Client: What surface of the target, the CRISPR-associated endoribonuclease Cas2, does this nanobody cover?

Target: MTENMYYVAYDITDNDVRTAVIQILKNAGFTRIQKSVFCGKISGQQKKDIIEMVKTQITDNDSFYMFLACKQCFGKITIVGKPFDKEYVSNEKGAEVF

Starting nanobody: QVQLQESGGGLVQAGGSLRLSCAASGTISSIASMGWYRQAPGKEREFVATIFRGGLTLYADSVKGRFTISRDNAKNTVYLQMNSLKPEDTAVYYCAVVIRDDSGNSRAKWYWGQGTQVTVSS

A model of the two together, with the target as the first chain:
Amino acid sequence: MTENMYYVAYDITDNDVRTAVIQILKNAGFTRIQKSVFCGKISGQQKKDIIEMVKTQITDNDSFYMFLACKQCFGKITIVGKPFDKEYVSNEKGAEVF
Amino acid sequence: QVQLQESGGGLVQAGGSLRLSCAASGTISSIASMGWYRQAPGKEREFVATIFRGGLTLYADSVKGRFTISRDNAKNTVYLQMNSLKPEDTAVYYCAVVIRDDSGNSRAKWYWGQGTQVTVSS
Repeated sequence: MTENMYYVAYDITDNDVRTAVIQILKNAGFTRIQKSVFCGKISGQQKKDIIEMVKTQITDNDSFYMFLACKQCFGKITIVGKPFDKEYVSNEKGAEVF
Repeated sequence: QVQLQESGGGLVQAGGSLRLSCAASGTISSIASMGWYRQAPGKEREFVATIFRGGLTLYADSVKGRFTISRDNAKNTVYLQMNSLKPEDTAVYYCAVVIRDDSGNSRAKWYWGQGTQVTVSS
């Protein structure tokens, strides 16, 4: 299965709806990098499943964006302020064998 | 319209178990998910668990391994088995049922039960 890196940014006002979307992302292995921004490496099937679940949960004026990030592009992200662990998020050095 | 009937709450000692249930009735086209939220005094309502139409389950970190969500599709009923209860689980538990609504600008409609009290004494 081919996996790709995605950033997710959302704008969801209702706390209950927002926490449901957050749990969908966490279950798929996404890492929170900002309050409304997540990053993760997922398969095409996982992407389809996430979109289907999110579509059923969000309401009027909510939005949920997924931005494909190539490996080269992900390595070139500019961060000002508090960083996130790029290796952990990309599973390049964060994988644990158990 | 959709009506939700919650049951199974009560008083239990720490380490004990409770089983909550929530039955959905009324004009129900397609239930996308059924789940549970809870609200302790002085706190905002928080996510507990959800089960989706396809069977996928999600749990808050604080309840994972202790709580189990399940549903009976024939009865439009969701269950929450709560084991190894702690005083921190004391809250009003709310059933949440999400039905997809493609009319107008809405993609989902959220329906809430009246809440059932769970009290865990030490």

Consultant: It covers a mostly helical surface, running from Asp16 to Asn27 and from Met53 into the loop at Ile58. Numbering is sequential along each chain, with no antibody scheme. All structures and binding effects here are computed predictions, and none is an experimental result.

Client: The binder's Ser33, in CDR1, hydrogen-bonds to target Gln57. What does S33E do?

Consultant: It is predicted to be severely damaging. The mutant has no reliable placement on Cas2, so its contacts cannot be described. A long, charged glutamate probably fits poorly where a small hydroxyl meets the target.

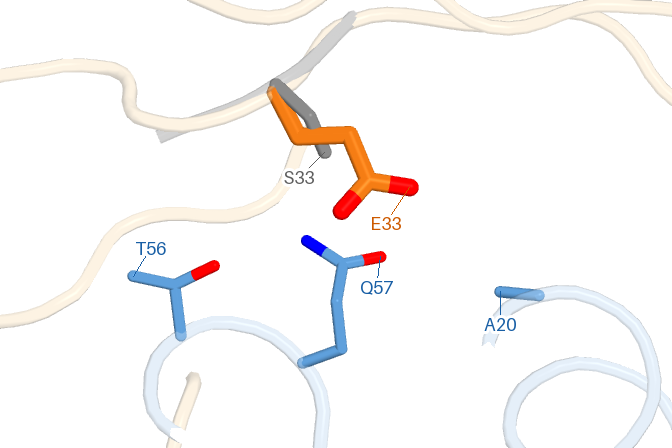
S33E laid onto the earlier pose, with the old side chain in gray, the new one in orange and target Ala20, Thr56 and Gln57 in blue. These views use one predicted model apiece and draw its polar contacts as dashes; the description keeps to bonds found in a majority of the models.

Client: Leu56 in CDR2 rests against target Met53. How does L56H fare?

Consultant: Predicted affinity increases, and this mutant becomes the parent sequence, the one on which substitutions are built. The histidine keeps Met53 and also reaches target Asp49. A polar ring plausibly suits this border between a hydrophobic side chain and an acid. Elsewhere, binder Phe47 takes over from Trp110 in touching target Ala20, and binder Arg100 meets target Thr56.

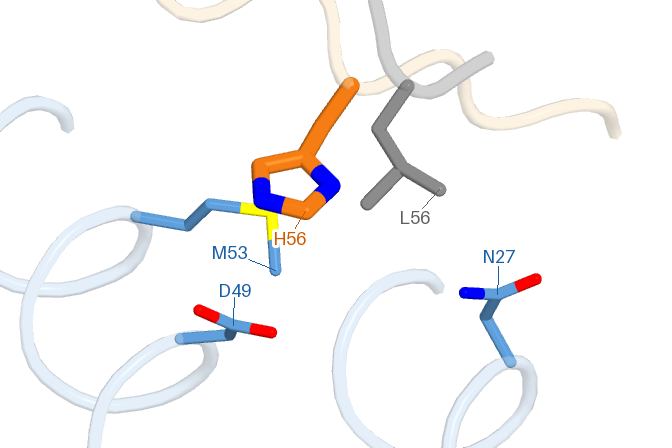
L56H with target Asn27, Asp49 and Met53.

Client: What about S33D, a shorter acid in place of the serine that bonds to target Gln57?

Consultant: The calculation strongly disfavors it, and no dependable binding arrangement emerges. Since both acids fare badly, length alone is an unlikely explanation. The cost may lie in taking a carboxylate out of water without a positive partner.

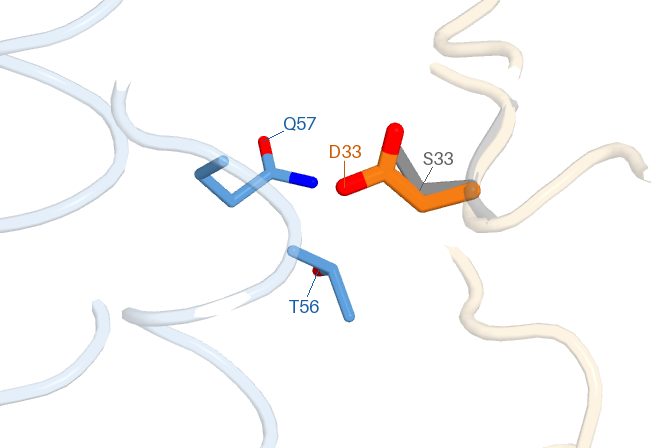
S33D laid onto the earlier pose, beside target Thr56 and Gln57.

Client: Val98 in CDR3 only grazes target Thr56 and Gln57. What happens with V98W?

Consultant: Predicted affinity decreases sharply, and the nanobody's position becomes uncertain. Light contact need not mean spare room, and the large indole probably crowds the end of this target helix.

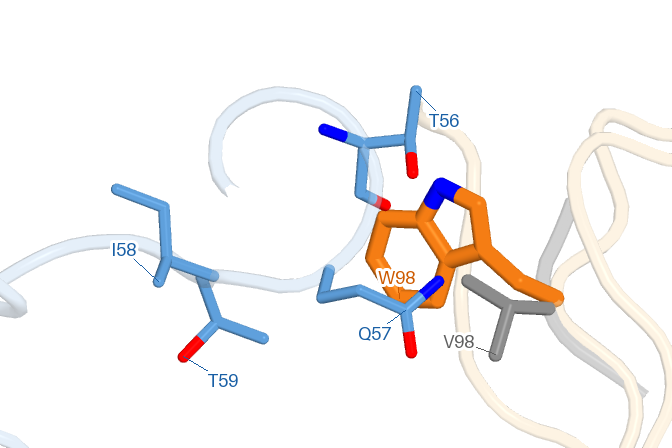
V98W laid onto the earlier pose, near target Thr56, Gln57, Ile58 and Thr59.

Client: Phe52 in CDR2 lies against target Ile24, Met53 and Gln57. How does F52W compare?

Consultant: It is disfavored by the calculation. Tryptophan keeps those partners and adds a hydrogen bond to target Thr56, while binder Phe47 moves from target Ala20 to Thr19. These contacts do not explain the loss, though the larger ring may sit less comfortably between the helices.

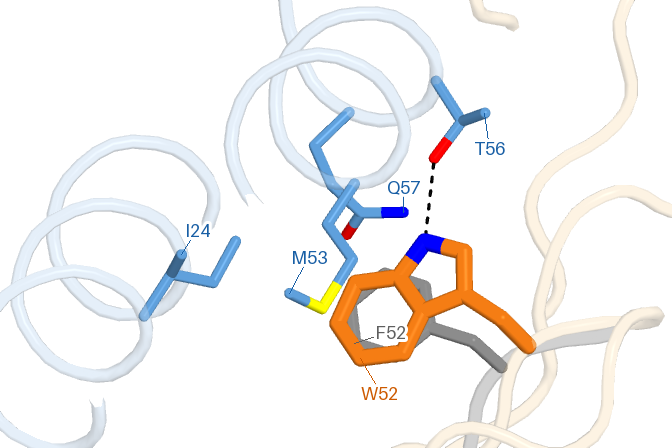
F52W with target Ile24, Met53, Thr56 and Gln57.

Client: Trp110 in CDR3 touches target Val17 and Gln57, and hydrogen-bonds to the Gln57 backbone. What does W110Y give?

Consultant: A large decrease in predicted affinity. Tyrosine touches target Asp16 and Val17 and bonds to Gln57, but the backbone bond and the packing against Gln57 disappear. Binder Tyr37 and Phe47 also lose packing against target Asp16 and Ala20, respectively. The indole seems to combine a broad face with a well-placed NH in a way that tyrosine cannot copy.

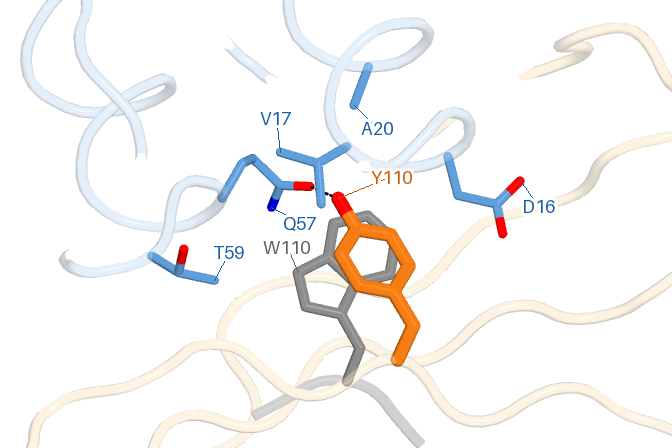
W110Y with target Asp16, Val17, Ala20, Gln57 and Thr59.

Client: Asp102 in CDR3 has no lasting contact with Cas2. And D102E?

Consultant: It is predicted to be tolerated, with essentially no change, so the parent sequence keeps aspartate. Glutamate finds no steady partner either, which probably explains why its extra length matters little.

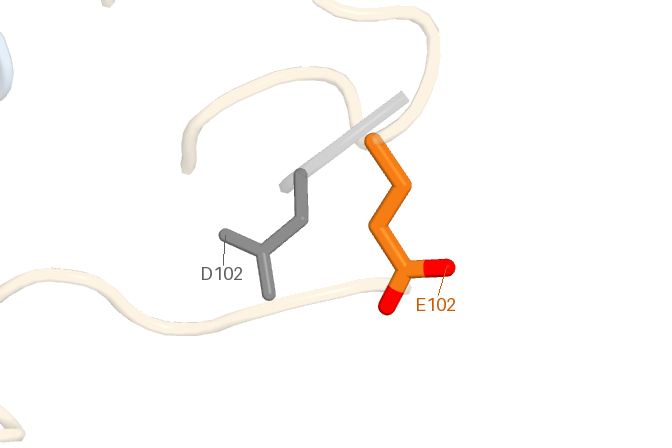
D102E, with no target residue close enough to be drawn.

Client: With His56 now in the binder, what does S33E do in place of the serine bonded to target Gln57?

Consultant: Again the substitution is predicted to be highly damaging, with no trustworthy pose. The apparent intolerance of an acid here holds with either leucine or histidine at binder position 56.

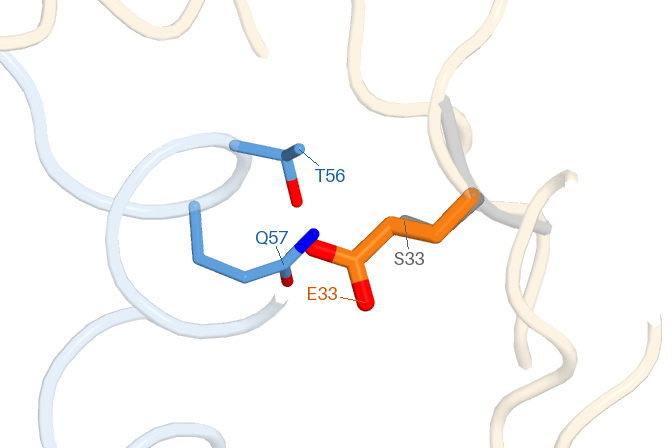
S33E laid onto the earlier pose, next to target Thr56 and Gln57.

Client: Consider V98T with R107S, both in CDR3. Val98 brushes target Thr56 and Gln57, while Arg107 lies against target Asp60 and forms a salt bridge with it.

Consultant: The pair is predicted to be advantageous, and both enter the parent sequence. Thr98 hydrogen-bonds to the backbone of target Thr56. Ser107 touches target Thr59 and Asp60 and hydrogen-bonds to the latter, and binder Ala108 gains contact with target Thr56. Threonine adds a hydroxyl at about valine's size, and serine may let the loops sit closer, but neither substitution can be credited alone.

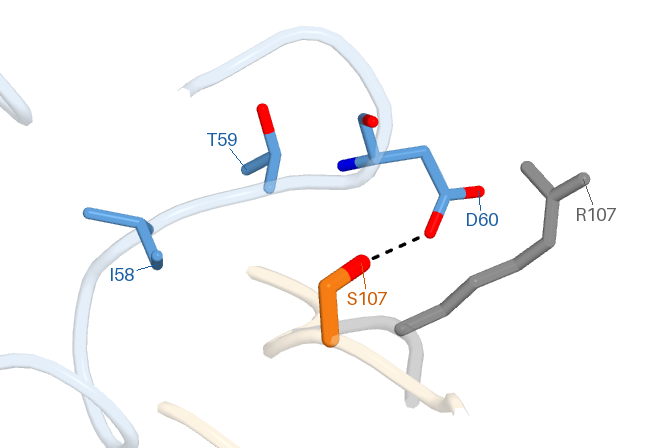
R107S with target Ile58, Thr59 and Asp60.

Client: Leu58 in CDR2 sits against target Gln23, Ile24 and Asn27. What follows from L58V?

Consultant: The calculation favors it, and valine joins the parent sequence. It keeps the same partners, but its neighbors adjust. Binder His56 gains a hydrogen bond to target Asp49, binder Phe47 reaches target Thr19, and the backbone of binder Tyr59 switches its hydrogen bond from target Gln23 to Asn27. The shorter side chain may let CDR2 settle better against the helices.

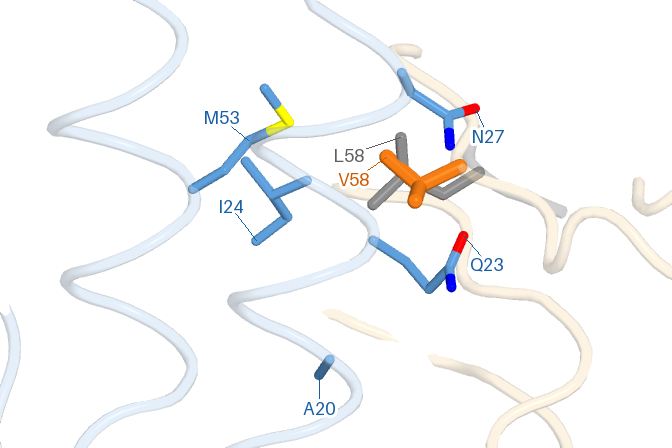
L58V with target Ala20, Gln23, Ile24, Asn27 and Met53.

Client: Binder Thr98 now bonds to the backbone of target Thr56. What is the effect of T98R?

Consultant: Predicted affinity decreases. Arginine instead lies against target Gln57 and bonds to its backbone. Binder Arg100 and Trp110 pick up contacts, but hydrogen bonds from binder Ser107 to target Asp60 and from binder Arg45 to target Asn15 are lost. The long side chain seems to force a rearrangement that costs more than it returns.

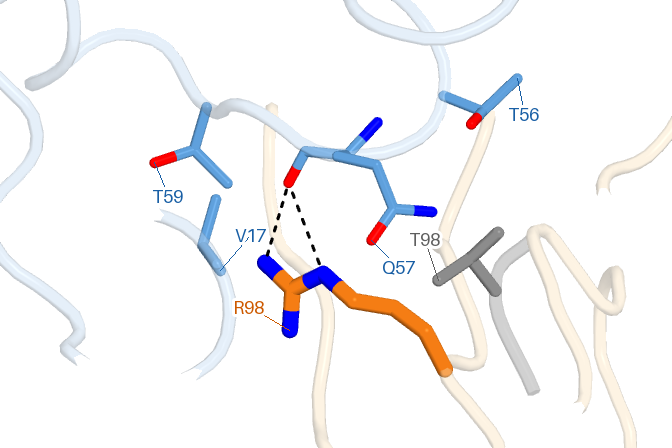
T98R with target Val17, Thr56, Gln57 and Thr59.

Client: What about V58L with S106A? Binder Val58 contacts target Gln23, Ile24 and Asn27, and Ser106 in CDR3 skims target Lys55, Ile58 and Thr59.

Consultant: This mutant is disfavored by the calculation. Leucine keeps valine's partners, but the neighboring adjustments that came with valine all reverse, including the bond from binder His56 to target Asp49. Ala106 only grazes target Ile58. Given the earlier L58V result, leucine is the likelier cause, though alanine may contribute.

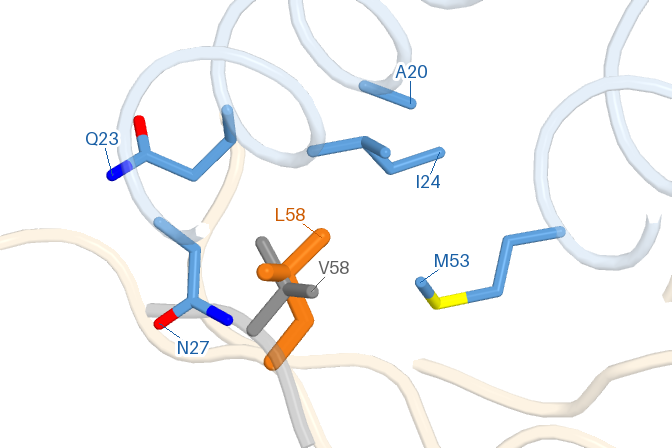
V58L with target Ala20, Gln23, Ile24, Asn27 and Met53.

Client: Back at binder Phe52, which covers target Ile24, Met53 and Gln57, how does F52L do?

Consultant: It is predicted to be very damaging. Leucine touches target Met53 and Thr56 but misses Ile24 and Gln57. Binder His56 also loses its bond to target Asp49, and binder Val58 its contact with target Asn27. With tryptophan disfavored too, phenylalanine appears to have the size and flat shape to span both helices.

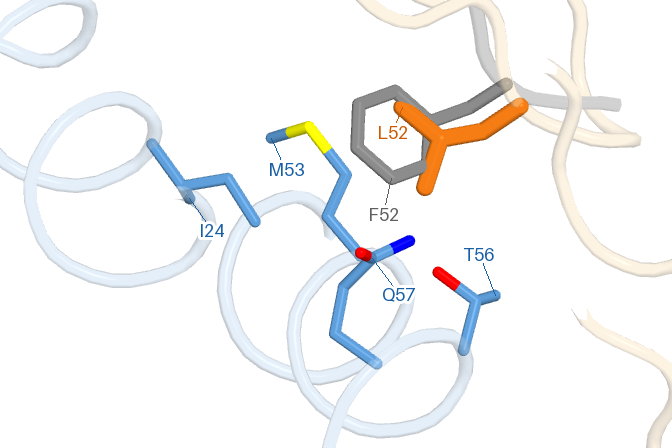
F52L with target Ile24, Met53, Thr56 and Gln57.

Client: Arg100 in CDR3 forms a salt bridge with target Glu52 and lies against the like-charged target Lys55. What does R100W change?

Consultant: Predicted affinity stays about level, and the parent sequence keeps arginine. Tryptophan rests on target Lys55 and Thr56. Losing the salt bridge may be balanced by the new packing and relief from charge repulsion.

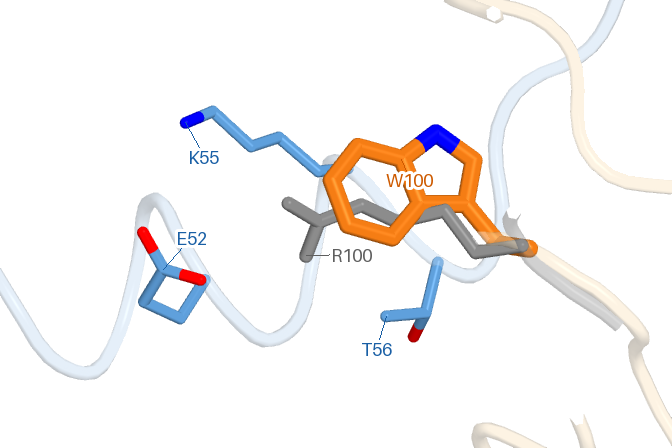
R100W with target Glu52, Lys55 and Thr56.

Client: And W110G, where the binder's indole meets target Val17 and Gln57 and bonds to the Gln57 backbone?

Consultant: Predicted affinity decreases steeply. Glycine scarcely reaches target Asp14 and Asp16, and the nanobody shifts. Some new contacts form, but binder Tyr37 loses its hold on target Asp16, and binder Arg45 its bond to target Asn15. Together with the tyrosine mutant, this suggests that Trp110 helps seat the neighboring framework.

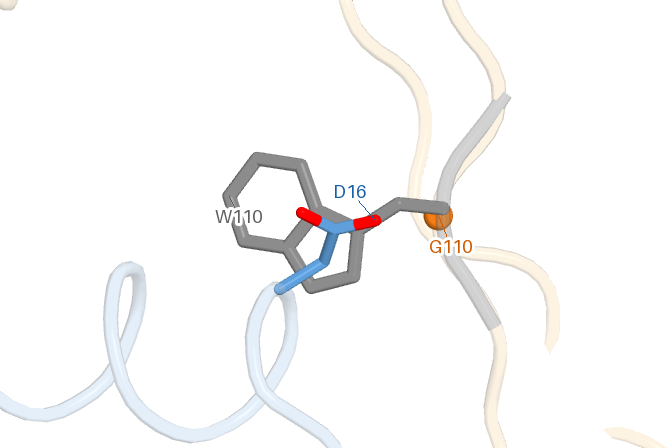
W110G near target Asp16, with the old binder laid onto the new pose.

Client: Binder Thr98 bonds to the backbone of target Thr56, and binder Ser107 to the backbone and side chain of target Asp60. How does T98N with S107D fare?

Consultant: The combination is strongly disfavored by the calculation, and no credible complex results. Aspartate may be repelled by target Asp60, and asparagine may not reproduce threonine's compact fit, but their effects cannot be separated.

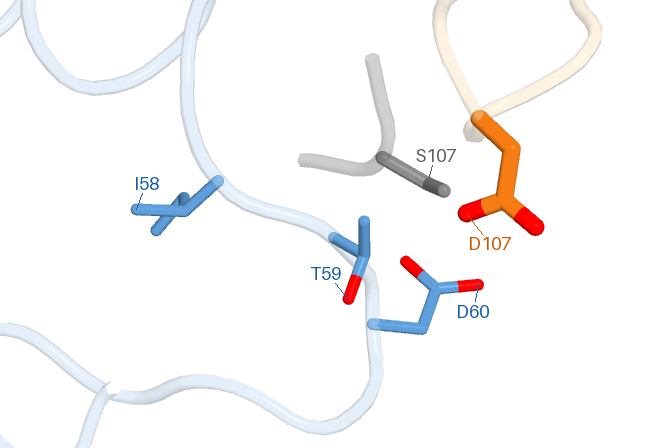
S107D with target Ile58, Thr59 and Asp60.

Client: Which design comes out best overall?

Consultant: The one carrying L56H, L58V, V98T and R107S. The calculation favors it by a wide margin over the start, and its interface is predicted with confidence.

Final nanobody: QVQLQESGGGLVQAGGSLRLSCAASGTISSIASMGWYRQAPGKEREFVATIFRGGHTVYADSVKGRFTISRDNAKNTVYLQMNSLKPEDTAVYYCAVTIRDDSGNSSAKWYWGQGTQVTVSS

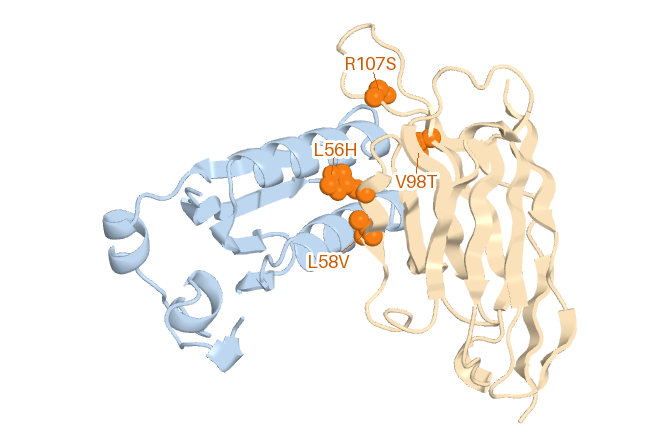
The whole final complex, with Cas2 in pale blue, the nanobody in pale orange and the side chains that differ from the start as orange spheres.

Client: So what does this target want from a binder?

Consultant: The predictions favor a close fit around target Gln57, built from three binder residues. Phe52 spans target Ile24 and Met53, Trp110 covers target Val17 and bonds to the Gln57 backbone, and a small, neutral Ser33 bonds to the Gln57 side chain.

Around that core, they favor modest side chains. In CDR2, that means a polar His56 toward target Asp49 and a short, hydrophobic Val58 against the helix bearing target Gln23. In CDR3, it means the hydroxyls of Thr98 and Ser107, supported as a pair, facing target Thr56 and Asp60. Framework residues Tyr37, Arg45 and Trp112 gather around target Asp16, though no mutant probes them. Binder positions 100 and 102 each tolerate the one substitution tried.

The predictions disfavor acids at binder position 33, bulky residues at 98, a return to leucine at 58, Asn98 combined with Asp107, and every replacement tried for Phe52 or Trp110. On this surface, predicted affinity seems to follow side-chain fit more closely than added size or an extra hydrogen bond.